# Designing a minibinder for a Planctomycetota nucleotidyltransferase

Our target is a nucleotidyltransferase from Planctomycetota.

Target sequence: MLELASFGKVIGLLKESMDWYRDESAVAPREILRDSVIQRFEYTYELAWKMMKRWLEINIGASYVDGISRKELFRMAAEQRLIDDPVKWFEYHEARNQTSHIYDESVAQDVFNVVGSFLDDVKKFFKTLEKHND

Starting binder: SEEFYLDVDNEEFLKFLQSQVEFWQVVAEEAEDEEFEEIFNKLEETFAEIKEAAEEGNQEEANRYLREFYQYRHELYELFRELLGQ

A model of the two together, with the target as the first chain:
Amino acid sequence: MLELASFGKVIGLLKESMDWYRDESAVAPREILRDSVIQRFEYTYELAWKMMKRWLEINIGASYVDGISRKELFRMAAEQRLIDDPVKWFEYHEARNQTSHIYDESVAQDVFNVVGSFLDDVKKFFKTLEKHND
Amino acid sequence: SEEFYLDVDNEEFLKFLQSQVEFWQVVAEEAEDEEFEEIFNKLEETFAEIKEAAEEGNQEEANRYLREFYQYRHELYELFRELLGQ
């Protein structure tokens, strides 16, 4: 079962790794910091859309959500005001797909450029979920 | 390389390793997968050995366990990607 507390924790850990990486922290070798950001982005993104899907299943109905595409999921989430802009979440989805080619330097750079925006949006989504859970 | 070395006095690096354990703990708990949990337990145990070696000032042993830690981390990541179906 996906837990809101666990979601909040991984958002914080992603932010921590991104702060270390952006600040060029000597806390760990650059390659390891980079890998941490990517891995935490991948997981946080996967958890985010799964929590969106769960919320929509519970609040709208499983029959409306079953079998829809990721883009359809984000459009529906935007309609329900869980997120502001589904087009930005399409970009996060593309960045997530690109992590399979992260060994390519230009791909890694593109993904990193997106993670900052993702952190802002996923924090908003988390706060929205908190309000609905109360 | 740098990832296979731990200065036993480097408390910031130990904080980084703790952060890694915390992340993979959340992933393991949510995955509810026996193989994933088994590998995570090895990662966690290996981190405990790194901390113990660091407290003893045993540089050689700390670095040996650090290499094991990174190997378990790699295995977790590979399995994570398989479980996500991507």
């Amino acid at each position: 079962m996906l837990e809101l507390a666990s979601f909040g924790k991984v958002i914080g850990l992603l932010k921590e790794s991104m702060d270390w990486y952006r600040d060029e922290s000597a806390v760990a070798p650059r390659e390891i910091l980079r890998d941490s950001v990517i891995q935490r982005f991948e997981y946080t993104y996967e958890l985010a859309w799964k929590m969106m899907k769960r919320w929509l299943e519970i609040n709208i109905g499983a029959s409306y959500v079953d079998g829809i595409s990721r883009k359809e999921l984000f459009r529906m989430a935007a309609e329900q005001r869980l997120i502001d802009d589904p087009v930005k979440w399409f970009e996060y989805h593309e960045a997530r797909n690109q992590t399979s080619h992260i060994y390519d330097e230009s791909v890694a750079q593109d993904v990193f450029n997106v993670v900052g925006s993702f952190l802002d949006d996923v924090k908003k989504f988390f706060k929205t979920l908190e309000k609905h859970n109360d | 390389s740098e990832e296979f070395y731990l200065d036993v006095d480097n408390e910031e690096f130990l904080k980084f390793l703790q952060s890694q354990v915390e992340f993979w703990q959340v992933v393991a708990e949510e995955a509810e997968d026996e193989e994933f949990e088994e590998i995570f337990n090895k990662l966690e145990e290996t981190f405990a050995e790194i901390k113990e070696a660091a407290e003893e000032g045993n540089q050689e042993e700390a670095n040996r366990y650090l290499r094991e830690f990174y190997q378990y981390r790699h295995e977790l990541y590979e399995l994570f990607r398989e479980l996500l179906g991507q």

Every structure and every effect we discuss is computed, not measured.

## V to L at position 27

We begin in the binder's first helix, where V27 rests against the target's Y43. The leucine mutant should bind less tightly than the starting design, which remains our current lead. Leucine still reaches that tyrosine, but the binder's Q20 loses its hydrogen bond to the target's S36. Perhaps the longer side chain nudges the helix out of place.

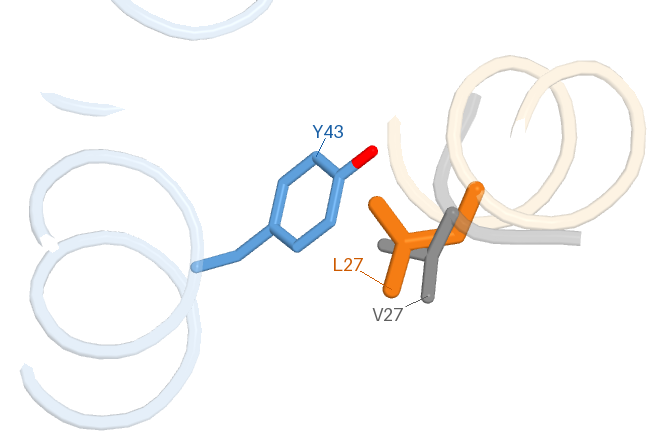
V to L at position 27 beside the target's Y43, with the old side chain gray, the new one orange and target residues blue. The close-ups each come from a single predicted structure, whose polar contacts are dashed; some don't hold up in repeat predictions, and the text doesn't count them.

## E to H at position 3

The binder's E3 sits in the opening loop, without a steady partner on the target. With histidine here, the target is predicted to be bound as well as by the current lead, which we keep. Histidine finds no partner either, and small contact shifts elsewhere apparently balance out.

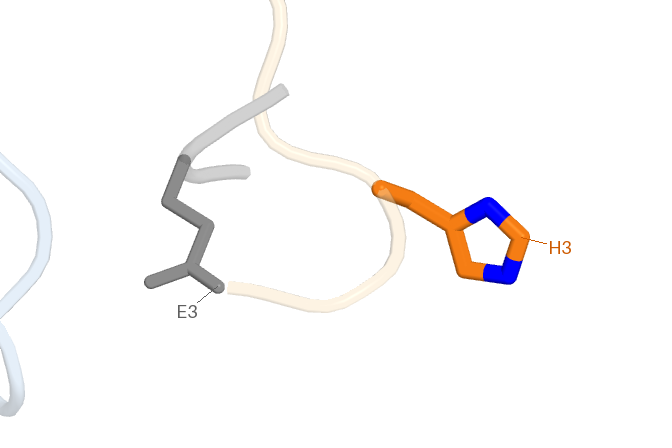
E to H at position 3, with the old binder laid onto the new pose and no target residue close enough to draw.

## R to T at position 81

In the binder's third helix, R81 only grazes the target's T99 and S100. The change seems to do nothing for predicted binding. The shorter threonine makes no lasting contact, suggesting that the arginine contributes little.

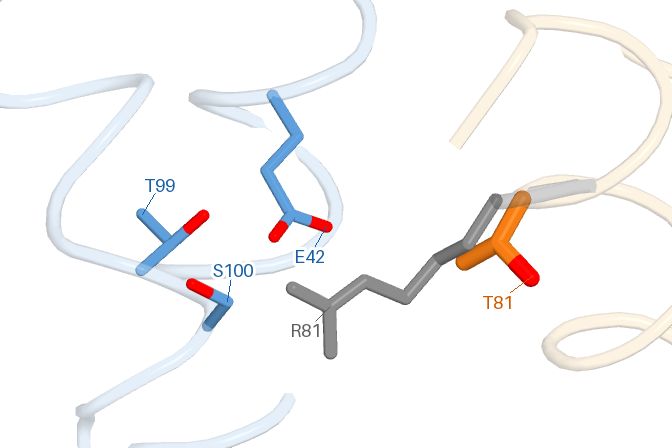
R to T at position 81, with the target's E42, T99 and S100.

## F to L at position 13

Back in the first helix, the binder's F13 leans on A28 in a target loop. Leucine probably makes no difference to binding, so the lead stands. It leans on the target's V27 instead, and the binder's E12 gains a hydrogen bond to the target's W20. The aromatic ring appears dispensable.

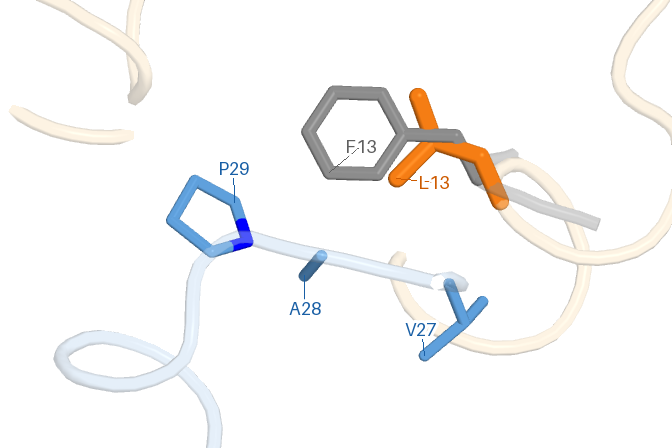
F to L at position 13, with the target's V27, A28 and P29.

## F to A at position 13

Now the same phenylalanine, lying against the target's A28, becomes alanine. This mutant is a stronger predicted hit and becomes the current lead.

Alanine touches the target's V27, and the binder's E12 bonds to the target's W20, but we see both with leucine too. What is new is a hydrogen bond from the binder's R73 to the backbone of the target's I32. A small side chain may let the binder settle more comfortably against this loop.

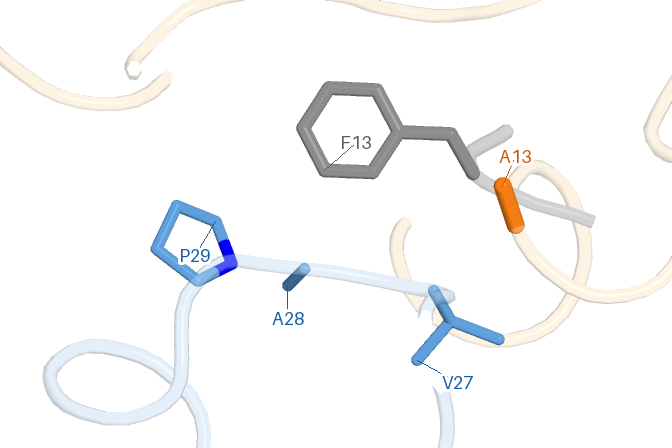
F to A at position 13, with the target's V27, A28 and P29.

## K to R at position 15

With A13 carried forward, we turn to the binder's K15, which brushes the target's W20. The arginine mutant should bind as well as the current lead, and we leave it behind. Arginine lies against W20 and forms a salt bridge with the target's E16, while the binder's S19 loses its hydrogen bond to that glutamate. We may simply be trading one partner for another.

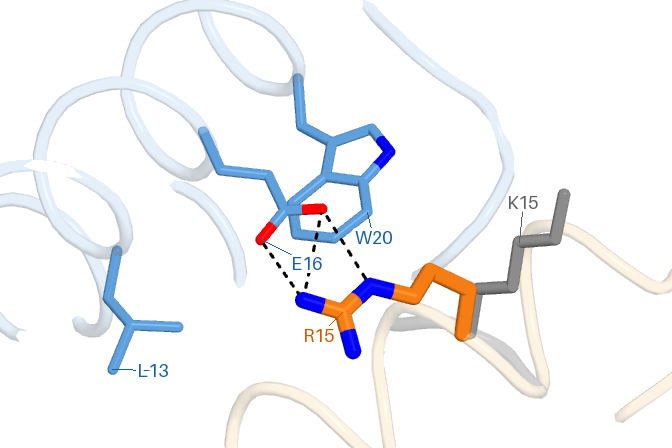
K to R at position 15, with the target's L13, E16 and W20.

## N to D at position 58

N58, in a binder loop, has no steady contact with the target. After the change to aspartate, we expect the target to be bound about as well as before. The added negative charge is presumably too far from the interface to matter.

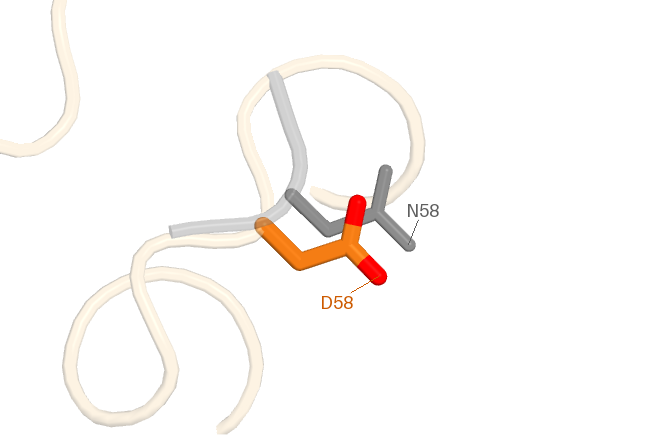
N to D at position 58, with no target residue near enough to show.

## E to I at position 3, S to A at position 19, E to I at position 30

Here are three changes together. The binder's E3 skims the target's P29, and its E30 now rests on the target's Y43. Its S19 lies against the target's W20 and hydrogen-bonds to E16 and R40. The combination seems to hurt predicted binding badly, and we keep the lead.

The binder's I3 still only skims P29, while I30 spreads across the target's L2, S6, Y43 and L47. A19, lacking a hydroxyl, hardly reaches E16 or R40, and hydrogen bonds from the binder's E12 and R73 also vanish. Losing the serine's polar network is a plausible cause, but we cannot separate the three changes.

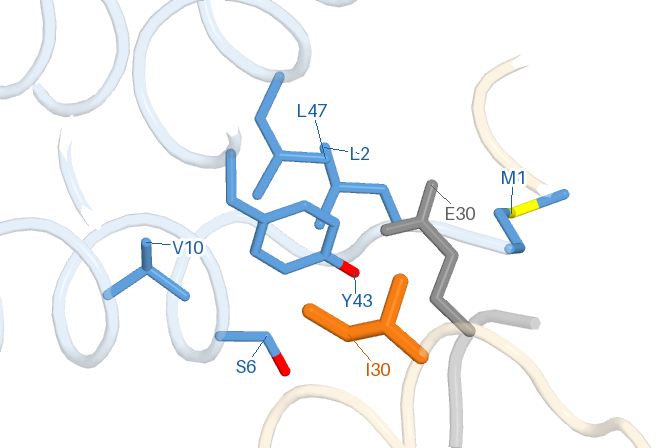
E to I at position 30, with the target's L2, S6, Y43 and L47 among the residues drawn.

## F to A at position 23

The binder's F23, in the first helix, nestles among the target's L13, Q39, R40 and Y43. Alanine probably impairs binding, so the lead stays. Its methyl group just brushes L13 and R40, and several contacts elsewhere fall away. The large ring likely fills a space that alanine leaves empty.

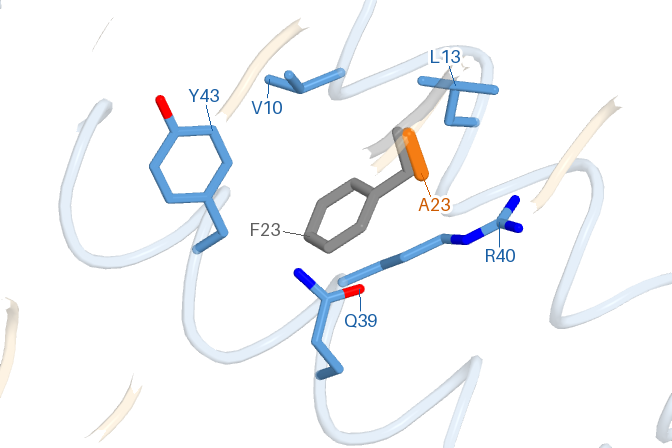
F to A at position 23, with the target's V10, L13, Q39, R40 and Y43.

## A to I at position 13, F to L at position 23, Q to E at position 86

The binder's A13 touches the target's V27, F23 occupies the site we just saw, and the terminal Q86 grazes the target's E46 and R96. This mutant is a weaker predicted hit than the current lead and is dropped.

I13 keeps the contact with V27. L23 holds the target's L13 and R40 but lets go of Q39 and Y43, and E86 has no steady partner. Three hydrogen bonds disappear elsewhere. This fits a preference for a small residue at 13 and a ring at 23, though no single change can be blamed.

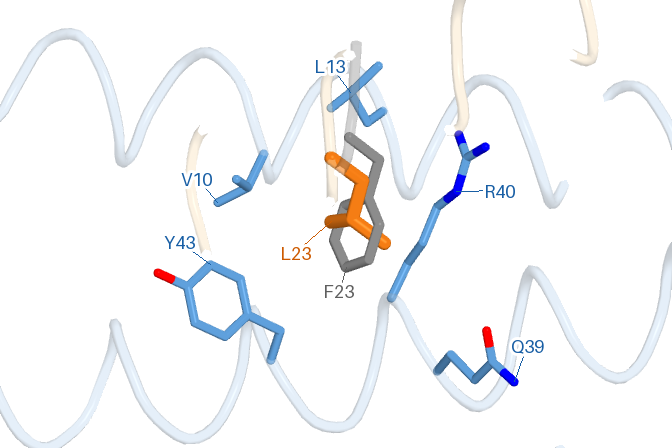
F to L at position 23, with the target's V10, L13, Q39, R40 and Y43.

## A to N at position 48

A48 lies in the binder's second helix, with no lasting target contact. The asparagine mutant should bind as tightly as the current lead, which stays. Asparagine makes no contact either, so this spot seems to lie outside the interface.

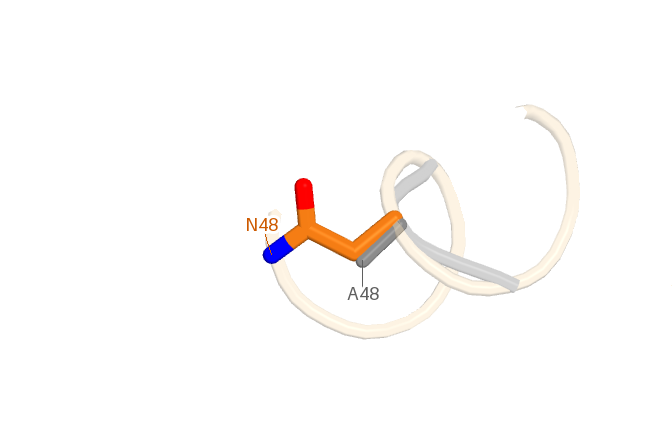
A to N at position 48, with no target residue close enough to appear.

## E to M at position 30

We return to the binder's E30, resting on the target's Y43. With methionine, the target is expected to be bound as well as by the current lead, so we keep glutamate. Methionine reaches the target's E3, S6 and L47 instead. Extra hydrophobic contact here apparently brings no net gain.

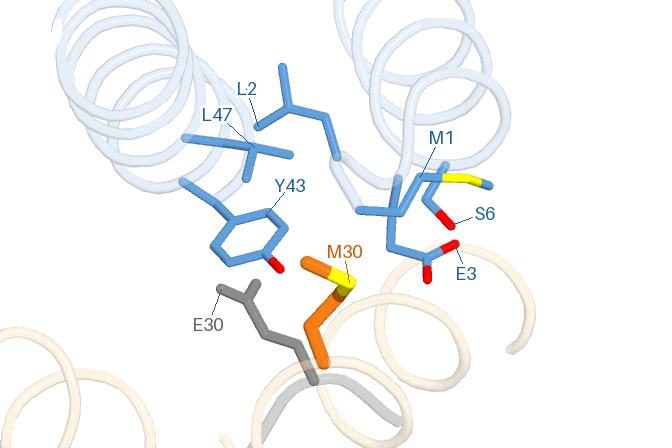
E to M at position 30, with the target's E3, S6, Y43 and L47 among the residues drawn.

## R to Y at position 81

In the current lead, the binder's R81 hydrogen-bonds to the target's S100. Tyrosine seems to leave predicted binding where it is, and is not adopted. It lies against the target's E42 and hydrogen-bonds to it, while the binder's Y77 loses those same interactions. One tyrosine appears to take over the other's job.

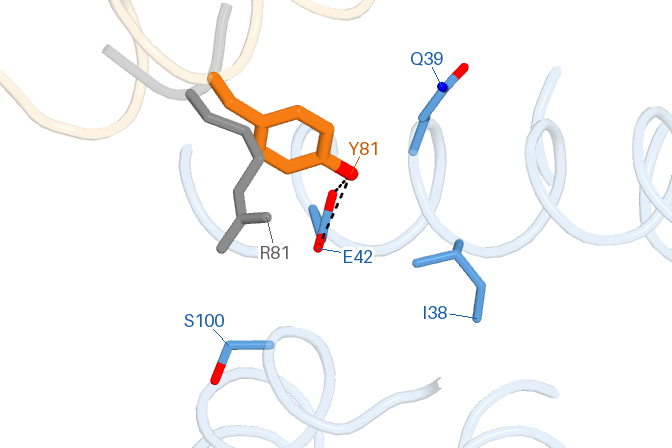
R to Y at position 81, with the target's I38, Q39, E42 and S100.

## E to H at position 22

The binder's E22 lies against the target's L13. Histidine probably has no effect on binding, and the lead holds. It touches the same leucine, so the contact seems not to depend on negative charge.

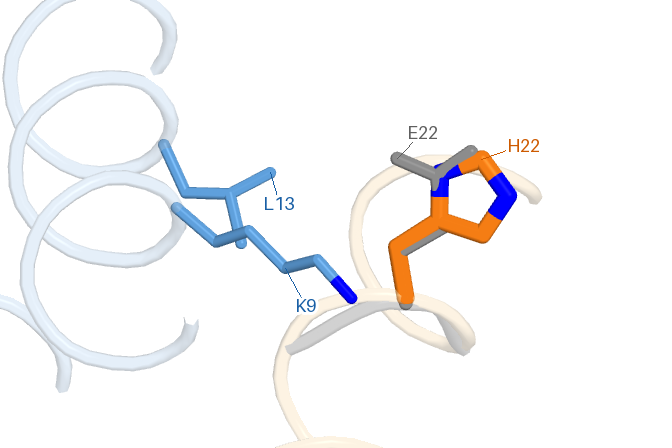
E to H at position 22, with the target's K9 and L13.

## Y to R at position 77

In the third helix, the binder's Y77 rests on the target's Q39 and E42 and hydrogen-bonds to the latter. The arginine mutant is a comparable predicted hit, so tyrosine stays. Arginine keeps Q39, forms a salt bridge with the target's D35 and hydrogen-bonds to its Y103, while the binder's R73 loses its backbone partner. This polar patch seems to accept either long hydrogen-bond donor.

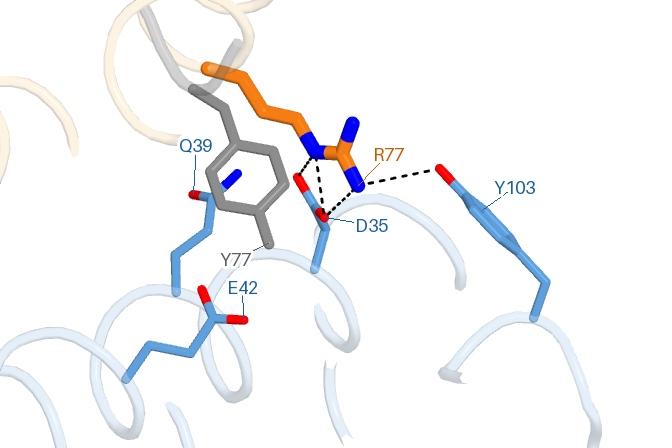
Y to R at position 77, with the target's D35, Q39, E42 and Y103.

## Q to N at position 86

The binder's last residue, Q86, lightly touches the target's E46 and R96. The asparagine mutant should bind as well as the current lead, which we retain. The shorter amide only brushes R96, so little seems to depend on this side chain.

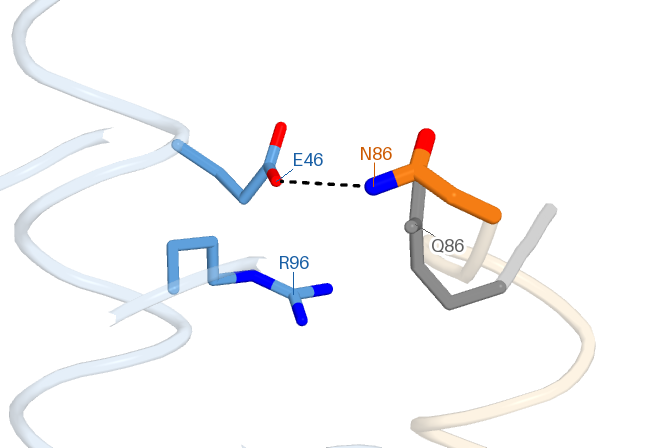
Q to N at position 86, with the target's E46 and R96.

## Q to S at position 20, E to D at position 30, G to L at position 85

The binder's Q20 hydrogen-bonds to the target's S36, E30 rests on the target's Y43, and G85, in the tail, has no steady contact. Following these changes, the target is predicted to be bound better, and this mutant becomes the current lead.

The binder's S20 only grazes the target's R40, and its R73 now bonds to S36. D30 adds a hydrogen bond to Y43. L85 settles against the target's E42, E46 and R96, with a backbone hydrogen bond to R96. Any of these could help, and we cannot assign the credit.

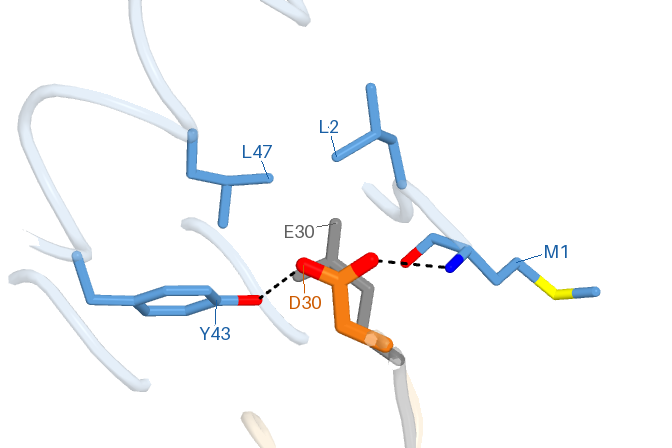
E to D at position 30, with the target's M1, L2, Y43 and L47.

## F to M at position 4, E to K at position 32, L to A at position 85

In this lead, the binder's F4 lies on the target's P29 and I32, and E32 skims the target's M1. L85 sits against the target's E42, E46 and R96. Together, the changes seem to do nothing to predicted binding, so the lead stands.

The binder's M4 just brushes P29, K32 has no steady partner, and A85 hardly touches R96. Contacts disappear at no evident cost, which cautions us against crediting L85 for the previous gain.

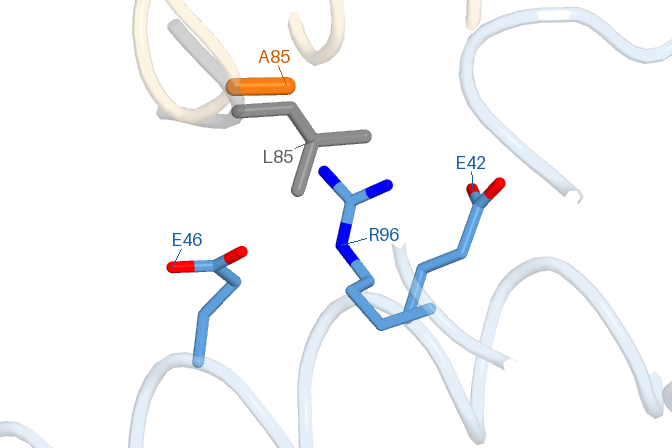
L to A at position 85, with the target's E42, E46 and R96.

## What this target wants from a binder

Our best design carries F to A at position 13, Q to S at position 20, E to D at position 30 and G to L at position 85. It is predicted to bind better than the start, with a confidently modelled interface.

Final binder: SEEFYLDVDNEEALKFLQSSVEFWQVVAEDAEDEEFEEIFNKLEETFAEIKEAAEEGNQEEANRYLREFYQYRHELYELFRELLLQ

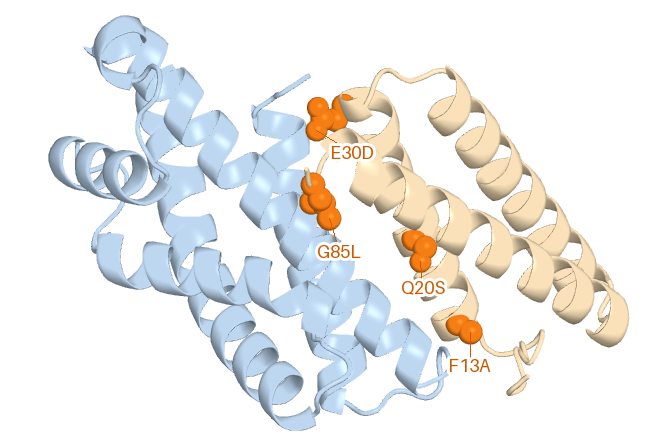
The final complex, with the target pale blue, the binder pale orange and side chains that differ from the start as orange spheres.

The predictions favor an interface carried by the binder's first helix, with support from its third. They favor a large ring at 23 against the target's R40 and Y43, a compact valine at 27 beside that tyrosine, and a small alanine at 13 by the target's loop.

They also favor keeping the binder's S19, bonded to the target's E16 and R40, and the trio of S20, D30 and L85, though that evidence comes only from combined changes. The binder's F16 covers a hydrophobic patch around the target's W20, I32 and L33, and its F80 meets the target's E42 and Y43, but neither is varied here. Position 77 accepts tyrosine or arginine, while 15, 22, 48, 58 and 81 tolerate the replacements tried.

The predictions argue against shrinking the binder's F23, enlarging its V27 or restoring bulk at 13, and against assuming that more contacts mean tighter binding.